# Reading an Antibody Interface with an NfeD-like Protein

The target is an NfeD-like C-terminal domain-containing protein from Mycobacteriales: MTDPVQGLTGTISTPIRGAGALGEVLVAIRGGTELYIARATEPIEVGATVLIVAVHPGRIVDVVPWIPLTSE

The starting binder is an antibody Fv: VH: QVQLVESGPEMRKPGESLKISCKTSGYNFPYLAIAWVRQLPGKGLQWMGIIIFFIRLARYHPSVQGHVTMSTDSSLTTAYLQWSSLKASDTGIYYCARVVMFEGDHHVFDSWGQGTLVTVSS VL: DIQLTQSPDSLAVSLGERATINCKSSQSLVHFLYNKNSLAWYQHKSGQPPKLLFFWASNRVSGVSDRFSGSGSGTDFTLTIDNLQAEDVALYYCQHEFNFEFNFGQGTKLEIK

Predicted structure:
């Protein structure tokens, strides 16, 4: 059974400075938002959209930049 | 240029298994997500779930959770929707659609397959 | 949990006239961070797959005729088709997305009177 937030997107609210540094991500979940401690292998700026690829104990998530093609 | 080509029409009896496919082409990016949307007789469009190819993760609408399985192939080019035991109420048209994100955080379906008719009857 | 209710269920409009389709949500669709309405519109013609018309309620997708417009905010949204053409005969759906959970309205059937 997958963790409730794995595979969701979120928005970086505290930047991740690089591998080994922690940031924060806001995840919109039914009826509200939840804050998670975020890790990544690369720097990610505040406001960037990320995909949650793994969930760990202590409300820690691994994230990657979420950049699907957008058509206008 | 993106194309989603679904497998052909299927006829089955209740209790039988079925796996239909949605092959993507003309597109190469690091993240692909495919949604499945069905239209049952006399009903509108109903979202069934989404599969995120990169992490091979599916999330389901509660109405089909446990009834269907979404998956992808090893080359991450084809999405599958499958039933281990079909019901007559599964009769309908099944679409796959590419999920894209507009302007920060609005996900929509911008490209659709042609639809697969699934008929389940005694 | 969000329900989208379209009205009317069907309508018939004369060629060259204006068609108006409404979509009402059970809760506000304003995105908490971007302050835009997470609502899309789709056209579904007989024998074809659905086609995306609008995102963020009012942003027209490239290639969609300027006869179409999307408007509204909060819980009430409208799709308007001016100068109705025969090719506009279709089912129309509003759709809301909440973090990869998608909901469609029940659809509105548009016919030529």
């Amino acid at each position: 059974m997958t963790d409730p937030v794995q595979g969701l997107t979120g928005t970086i609210s505290t930047p991740i400075r690089g591998a080994g540094a922690l940031g924060e991500v806001l995840v919109a979940i039914r009826g509200g938002t939840e804050l998670y401690i975020a890790r990544a292998t690369e720097p990610i700026e505040v406001g960037a959209t990320v995909l949650i690829v793994a969930v760990h104990p202590g409300r820690i998530v691994d994230v990657v930049p979420w950049i699907p093609l957008t058509s206008e | 240029q993106v194309q989603l080509v679904e497998s052909g029409p299927e006829m089955r009896k209740p209790g039988e298994s079925l796996k239909i496919s949605c092959k993507t082409s003309g597109y190469n990016f690091p993240y692909l997500a495919i949604a499945w949307v069905r239209q049952l007789p006399g009903k509108g469009l109903q979202w069934m779930g989404i599969i995120i190819f990169f992490i091979r993760l599916a999330r389901y609408h509660p109405s089909v959770q446990g009834h269907v399985t979404m998956s992808t192939d090893s080359s991450l080019t084809t999405a599958y929707l499958q039933w281990s035991s079909l019901k007559a109420s599964d009769t309908g048209i099944y679409y796959c659609a590419r999920v894209v994100m507009f302007e920060g955080d609005h996900h929509v379906f911008d490209s659709w397959g042609q639809g697969t008719l699934v008929t389940v009857s005694s | 949990d969000i329900q989208l209710t379209q009205s009317p269920d069907s309508l018939a409009v004369s060629l060259g006239e204006r068609a108006t389709i409404n979509c009402k949500s059970s809760q506000s669709l304003v995105h908490f961070l971007y302050n835009k309405n997470s609502l899309a519109w789709y056209q579904h013609k007989s024998g074809q797959p659905p086609k995306l018309l609008f995102f963020w309620a009012s942003n027209r997708v490239s290639g969609v005729s300027d006869r179409f417009s999307g408007s509204g905010s909060g819980t009430d949204f409208t799709l308007t088709i001016d100068n109705l053409q025969a090719e506009d005969v279709a089912l129309y759906y509003c759709q809301h997305e909440f973090n990869f959970e998608f909901n469609f309205g029940q659809g509105t059937k548009l016919e030529i009177k």

HC and LC denote the binder's heavy and light chains, each numbered sequentially. The site spans target strands carrying Thr9, Ala28, Thr49 and Val64, and loops around Gln6, Arg30 and Trp66 to Leu69. All structures and binding effects here are computed, not measured.

## 1. HC F102K

HC Phe102, in CDR-H3, rests against target Thr70 and Glu72. Suppose it becomes lysine: what happens to binding? Probably very little. The lysine hydrogen-bonds to target Ser71, perhaps offsetting the lost packing. The starting design stays.

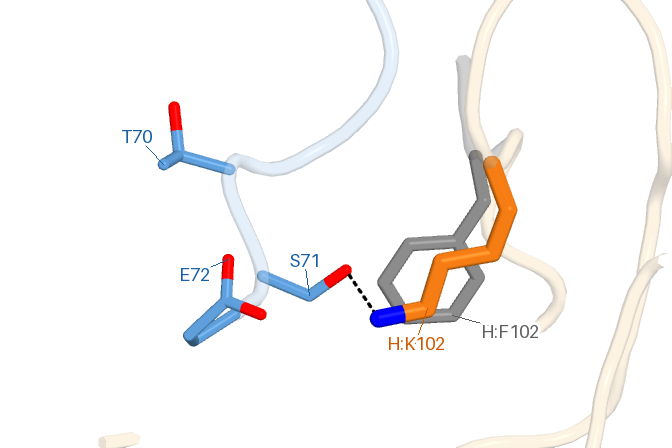
HC F102K beside target Thr70, Ser71 and Glu72, with the old side chain gray, the new one orange and target residues blue. In every panel, a dashed line is a polar contact in that particular model; some don't hold up in repeat predictions, and the text doesn't count them.

## 2. LC F98Y

LC Phe98, in CDR-L3, lies against target Ala28, Ile29 and Arg30. Up, down or flat with tyrosine? Predicted binding goes sharply up, making this the best design so far. Tyrosine packs against target Ala28, Ile29 and Gly31 and hydrogen-bonds to the backbone of Ile29, Gly31 and Gly32. Its hydroxyl probably finds partners in this glycine-rich turn, where backbone is easy to reach.

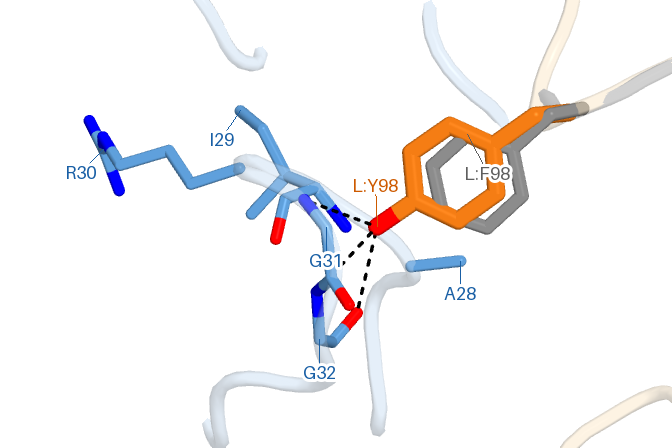
LC F98Y beside target Ala28 to Gly32.

## 3. HC R59M and D110E

HC Arg59, in CDR-H2, hydrogen-bonds to the backbone of target Pro4 and Gln6 and touches Leu8. HC Asp110, in CDR-H3, grazes target Leu69. Does this pair gain affinity? No, the prediction is far worse, with no reliable binding arrangement. Methionine cannot replace arginine's hydrogen bonds, a plausible cause, though either change could be responsible.

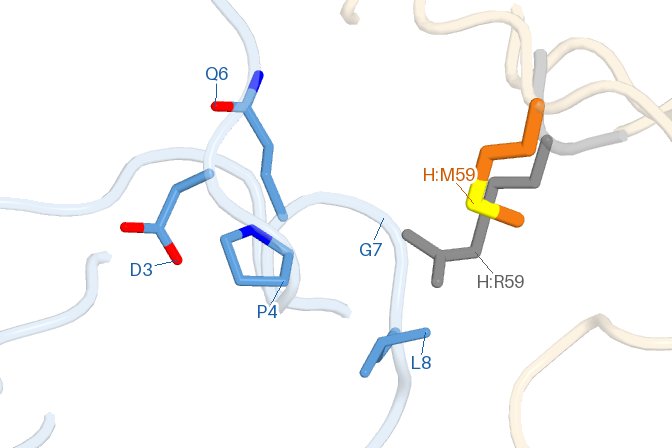
HC R59M beside target Asp3, Pro4, Gln6, Gly7 and Leu8.

## 4. LC Y98K

LC Tyr98 holds the target's Ala28 to Gly32 turn through packing and hydrogen bonds. Does lysine bind more strongly than the best design so far? No, predicted binding weakens greatly. Lysine only brushes target Ala28. It can donate hydrogen bonds, but its flexible chain apparently cannot replace a rigid ring.

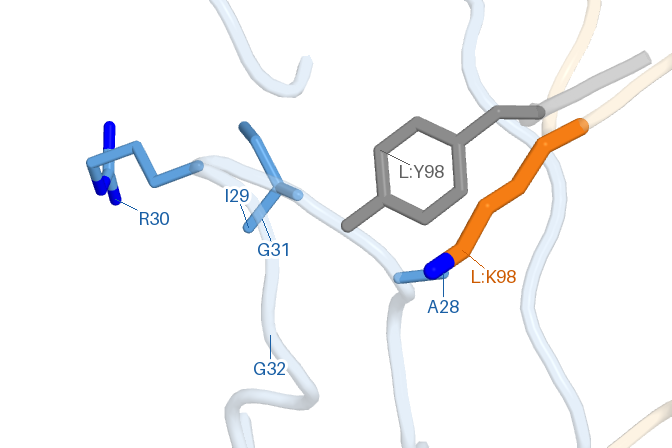
LC Y98K beside target Ala28 to Gly32.

## 5. HC F54M and M101R

HC Phe54, in CDR-H2, touches target Val53, while HC Met101, in CDR-H3, contacts Thr49, Trp66 and Pro68. Do these changes damage the interface? No, they likely benefit binding, and both are carried forward. HC Met54 meets target Val64. HC Arg101 still packs against target Thr49 and Pro68, adding hydrogen bonds to Thr49 and the Trp66 backbone. A long chain with a polar tip seems to suit this mixed surface, but the two contributions cannot be separated.

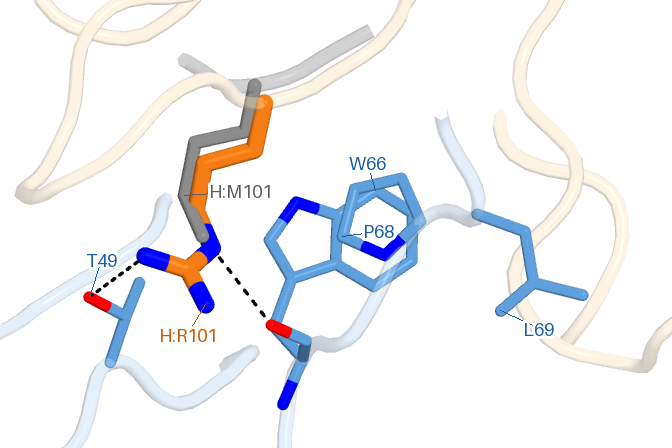
HC M101R beside target Thr49, Trp66, Pro68 and Leu69.

## 6. LC Y34H

LC Tyr34, in CDR-L1, skims target Thr11, Gly47 and Thr49. What would histidine do? Probably little. It makes no lasting target contact, suggesting there was little to lose. Tyrosine stays.

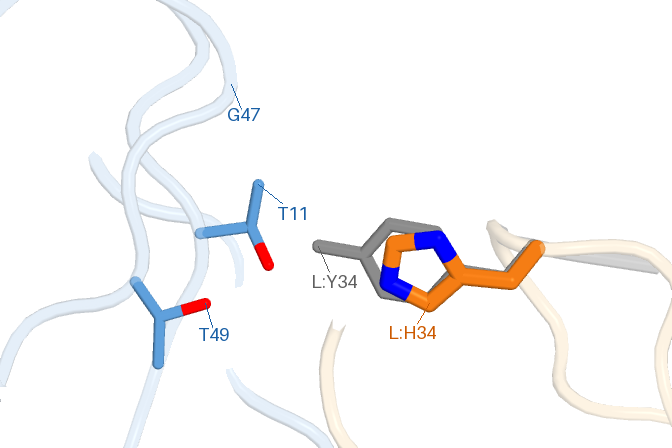
LC Y34H beside target Thr11, Gly47 and Thr49.

## 7. LC F32Y

LC Phe32, in CDR-L1, packs against target Leu26 and Thr33. Up, down or flat with tyrosine? Flat, by prediction, so phenylalanine stays. The ring keeps both contacts and also touches target Ala28, but the hydroxyl finds no hydrogen bond to the target, which may explain why it adds so little.

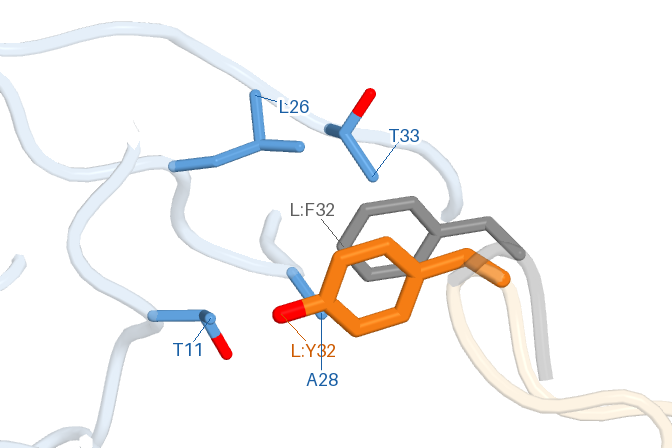
LC F32Y beside target Thr11, Leu26, Ala28 and Thr33.

## 8. HC Y31F and R98P

HC Tyr31, in CDR-H1, lies on target Trp66 and Ile67. HC Arg98, in CDR-H3, hydrogen-bonds to the target's Leu69 backbone. Does this pair raise affinity? No, predicted affinity is about the same, and neither change is kept. HC Phe31 preserves the ring's contacts, and HC Pro98 packs against target Leu69. Further contacts gained at Leu69 may balance hydrogen bonds lost at target Thr9 and Thr49.

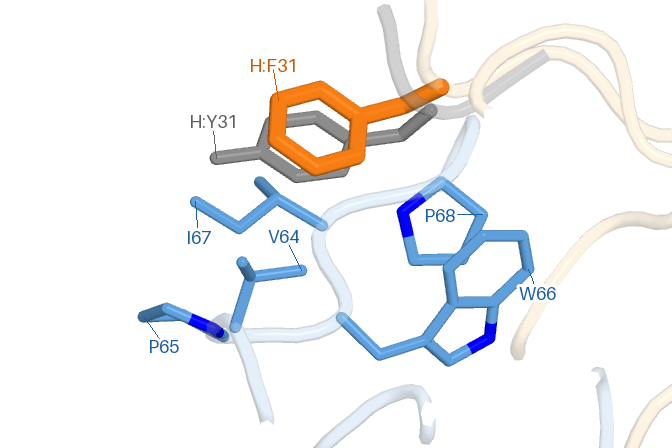
HC Y31F beside target Val64 to Pro68.

## 9. HC Y31G and L33E in LC

HC Tyr31 covers target Trp66 and Ile67, and LC Leu33, in CDR-L1, touches target Thr11. Do glycine and glutamate, respectively, strengthen binding? No, it is predicted to weaken greatly. HC Gly31 scarcely reaches target Trp66, while LC Glu33 still meets Thr11. Losing the ring is a likely cause, although placing a charge at the interface may also cost something.

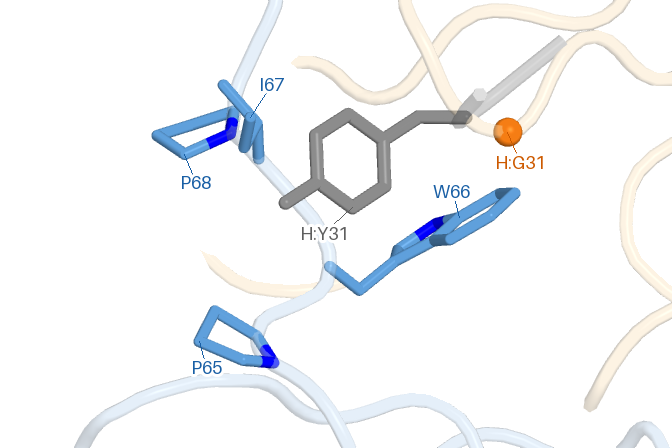
HC Y31G beside target Pro65 to Pro68.

## 10. HC Y27V and LC F32Q

HC Tyr27, in CDR-H1, touches target Leu69, and LC Phe32 covers target Leu26 and Thr33. Does replacing both rings damage the interface? Yes, binding likely suffers. HC Val27 has no stable target contact, LC Gln32 only grazes target Gly31 to Thr33, and LC Tyr98 loses two hydrogen bonds. Candidate 7 lost the HC Tyr27 contact without harm, so suspicion falls more on the LC change.

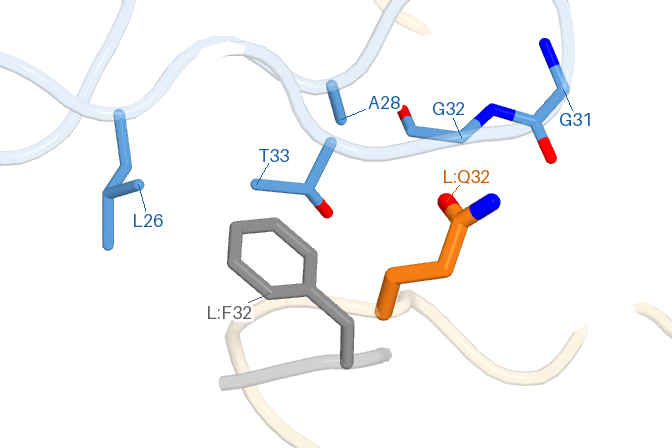
LC F32Q beside target Leu26, Ala28 and Gly31 to Thr33.

## 11. HC L57W and R98E

HC Leu57, in CDR-H2, sits against target Thr2 and Gln6, and HC Arg98 bonds to the target's Leu69 backbone. Suppose both changes are made: what follows? Binding would probably weaken severely, and no convincing complex emerges. Tryptophan may be too bulky, or the charge reversal may unsettle CDR-H3. Candidate 8 suggests that losing the arginine is not enough to explain it.

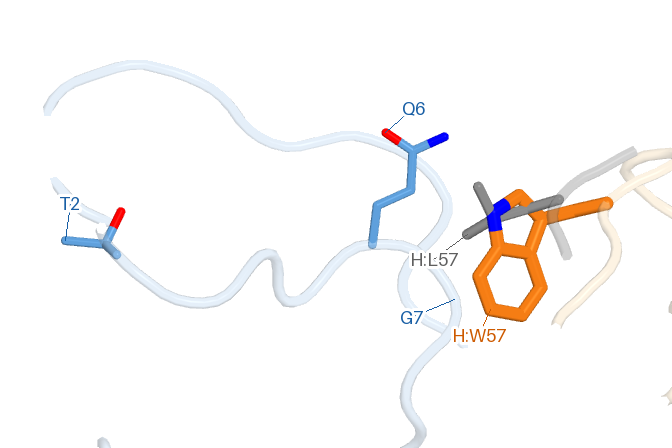
HC L57W beside target Thr2, Gln6 and Gly7.

## 12. LC Y98F

LC Tyr98 packs against the target turn and bonds to the backbone of Ile29, Gly31 and Gly32. Up, down or flat without its hydroxyl? Down, in the prediction. Phenylalanine still touches target Ala28 and Ile29, but the hydrogen bonds disappear. Taken with the larger loss for lysine, this suggests that ring and hydroxyl both contribute.

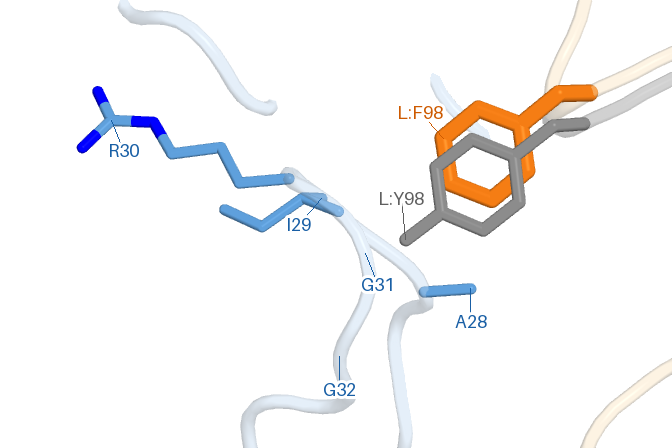
LC Y98F beside target Ala28 to Gly32.

## 13. LC N99V

LC Asn99, in CDR-L3, contacts target Leu8, Thr9 and Ala28, hydrogen-bonding to Thr9's side chain and the backbones of Thr9 and Ala28. Does valine gain affinity? No, predicted affinity falls steeply. Only its packing against target Ala28 remains. Valine is similar in size but lacks the amide that apparently bridges these two target strands.

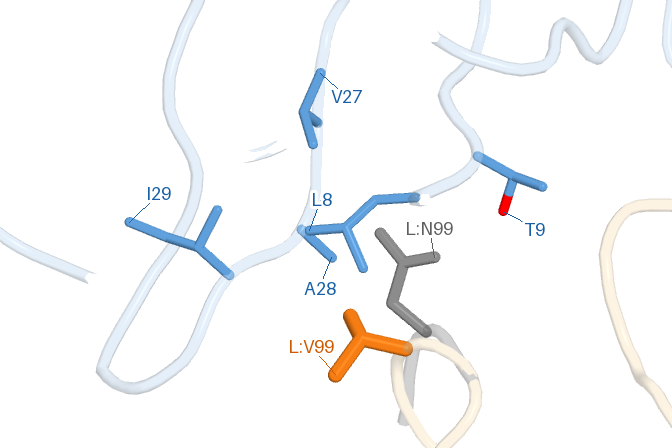
LC N99V beside target Leu8, Thr9 and Val27 to Ile29.

## 14. HC F29M and R59F

HC Phe29, in CDR-H1, has no persistent target contact, while HC Arg59 bonds to the backbone of target Pro4 and Gln6. Does this pair give stronger binding? No, the prediction is much weaker, with no dependable placement on the target. Both candidates lacking HC Arg59 fare this way, suggesting its hydrogen bonds matter, though each carries a second change.

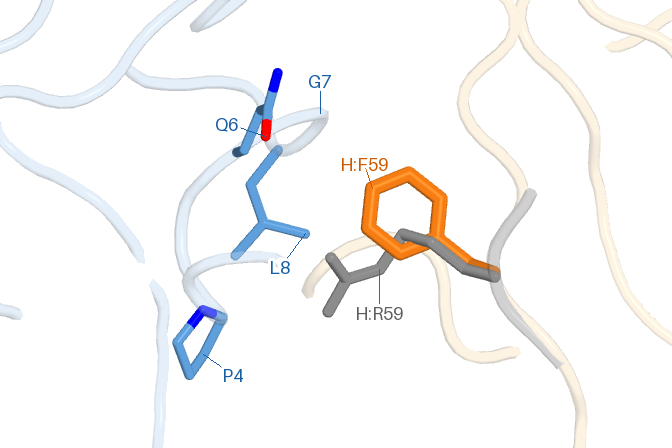
HC R59F, laid onto the earlier design's pose, beside target Pro4, Gln6, Gly7 and Leu8.

## 15. HC I52Y

HC Ile52, in CDR-H2, fits against target Gly7 and Leu51. Does tyrosine damage the interface? Yes, binding likely suffers badly, and the complex cannot be modelled with confidence. Glycine lets a partner approach closely, so there may be no room for a large ring.

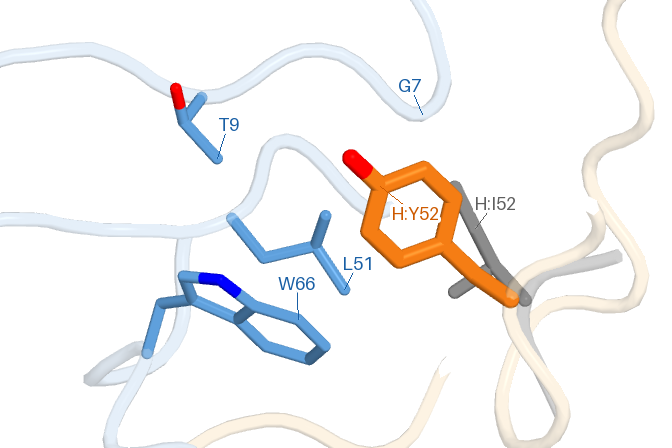
HC I52Y, laid onto the earlier design's pose, beside target Gly7, Thr9, Leu51 and Trp66.

## 16. HC A33V and F102M

HC Ala33, in CDR-H1, touches target Trp66, and HC Phe102 touches target Thr70. What would these changes do to binding? It would likely improve, and both are kept. HC Val33 stays against target Trp66, HC Met102 shifts to Leu69, and HC Arg101 gains packing against Trp66. A snugger nonpolar fit around this loop may explain the gain, though neither change is tested alone.

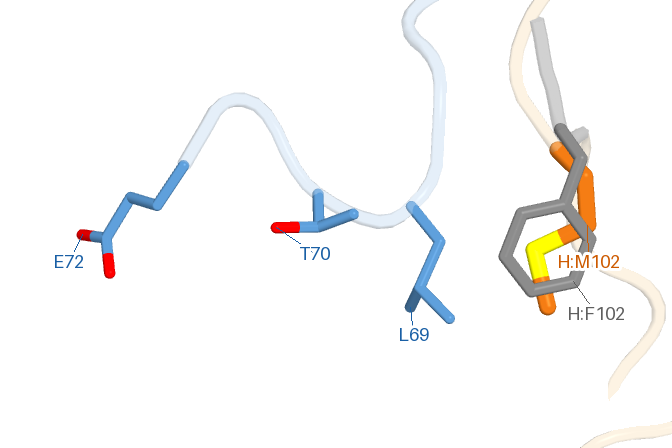
HC F102M beside target Leu69, Thr70 and Glu72.

## What this target wants

Candidate 16 is the best overall, predicted to bind far better than the start, with a confidently modelled interface. It carries LC F98Y and HC A33V, F54M, M101R and F102M.

Its sequences are: VH: QVQLVESGPEMRKPGESLKISCKTSGYNFPYLVIAWVRQLPGKGLQWMGIIIFMIRLARYHPSVQGHVTMSTDSSLTTAYLQWSSLKASDTGIYYCARVVRMEGDHHVFDSWGQGTLVTVSS VL: DIQLTQSPDSLAVSLGERATINCKSSQSLVHFLYNKNSLAWYQHKSGQPPKLLFFWASNRVSGVSDRFSGSGSGTDFTLTIDNLQAEDVALYYCQHEYNFEFNFGQGTKLEIK

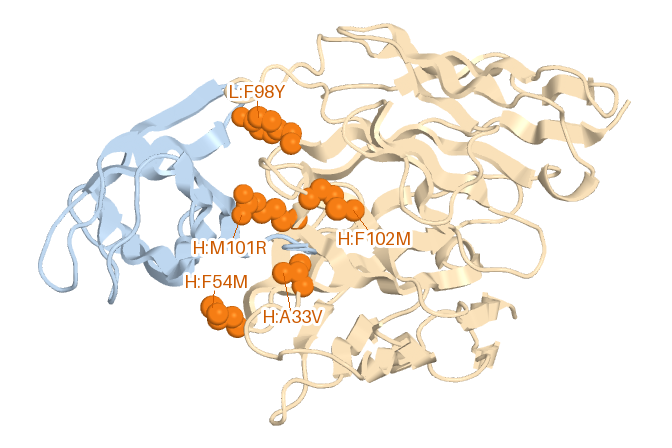
The final complex, with the target pale blue, the binder pale orange and side chains that differ from the start as orange spheres.

The predictions favor polar groups placed to meet the target's backbone. The clearest cases are LC Tyr98 at the target's Ile29 to Gly32 turn and LC Asn99 between target Thr9 and Ala28. Paired changes also support HC Arg59 at target Pro4 and Gln6, and HC Arg101 at target Thr49 and Trp66.

Around these bonds, they favor well-sized nonpolar packing: aromatic rings at HC 31 and LC 32, and a compact isoleucine at HC 52. HC Val33, Met54 and Met102 suit target Trp66, Val64 and Leu69, respectively, although each is supported only as part of a pair.

The predictions argue against stripping hydrogen-bonding groups from LC 98, LC 99 or HC 59, removing the rings at HC 31 or LC 32, and adding bulk at HC 52 or possibly HC 57. A new polar group seems to help only where the target offers it a partner, and not always then.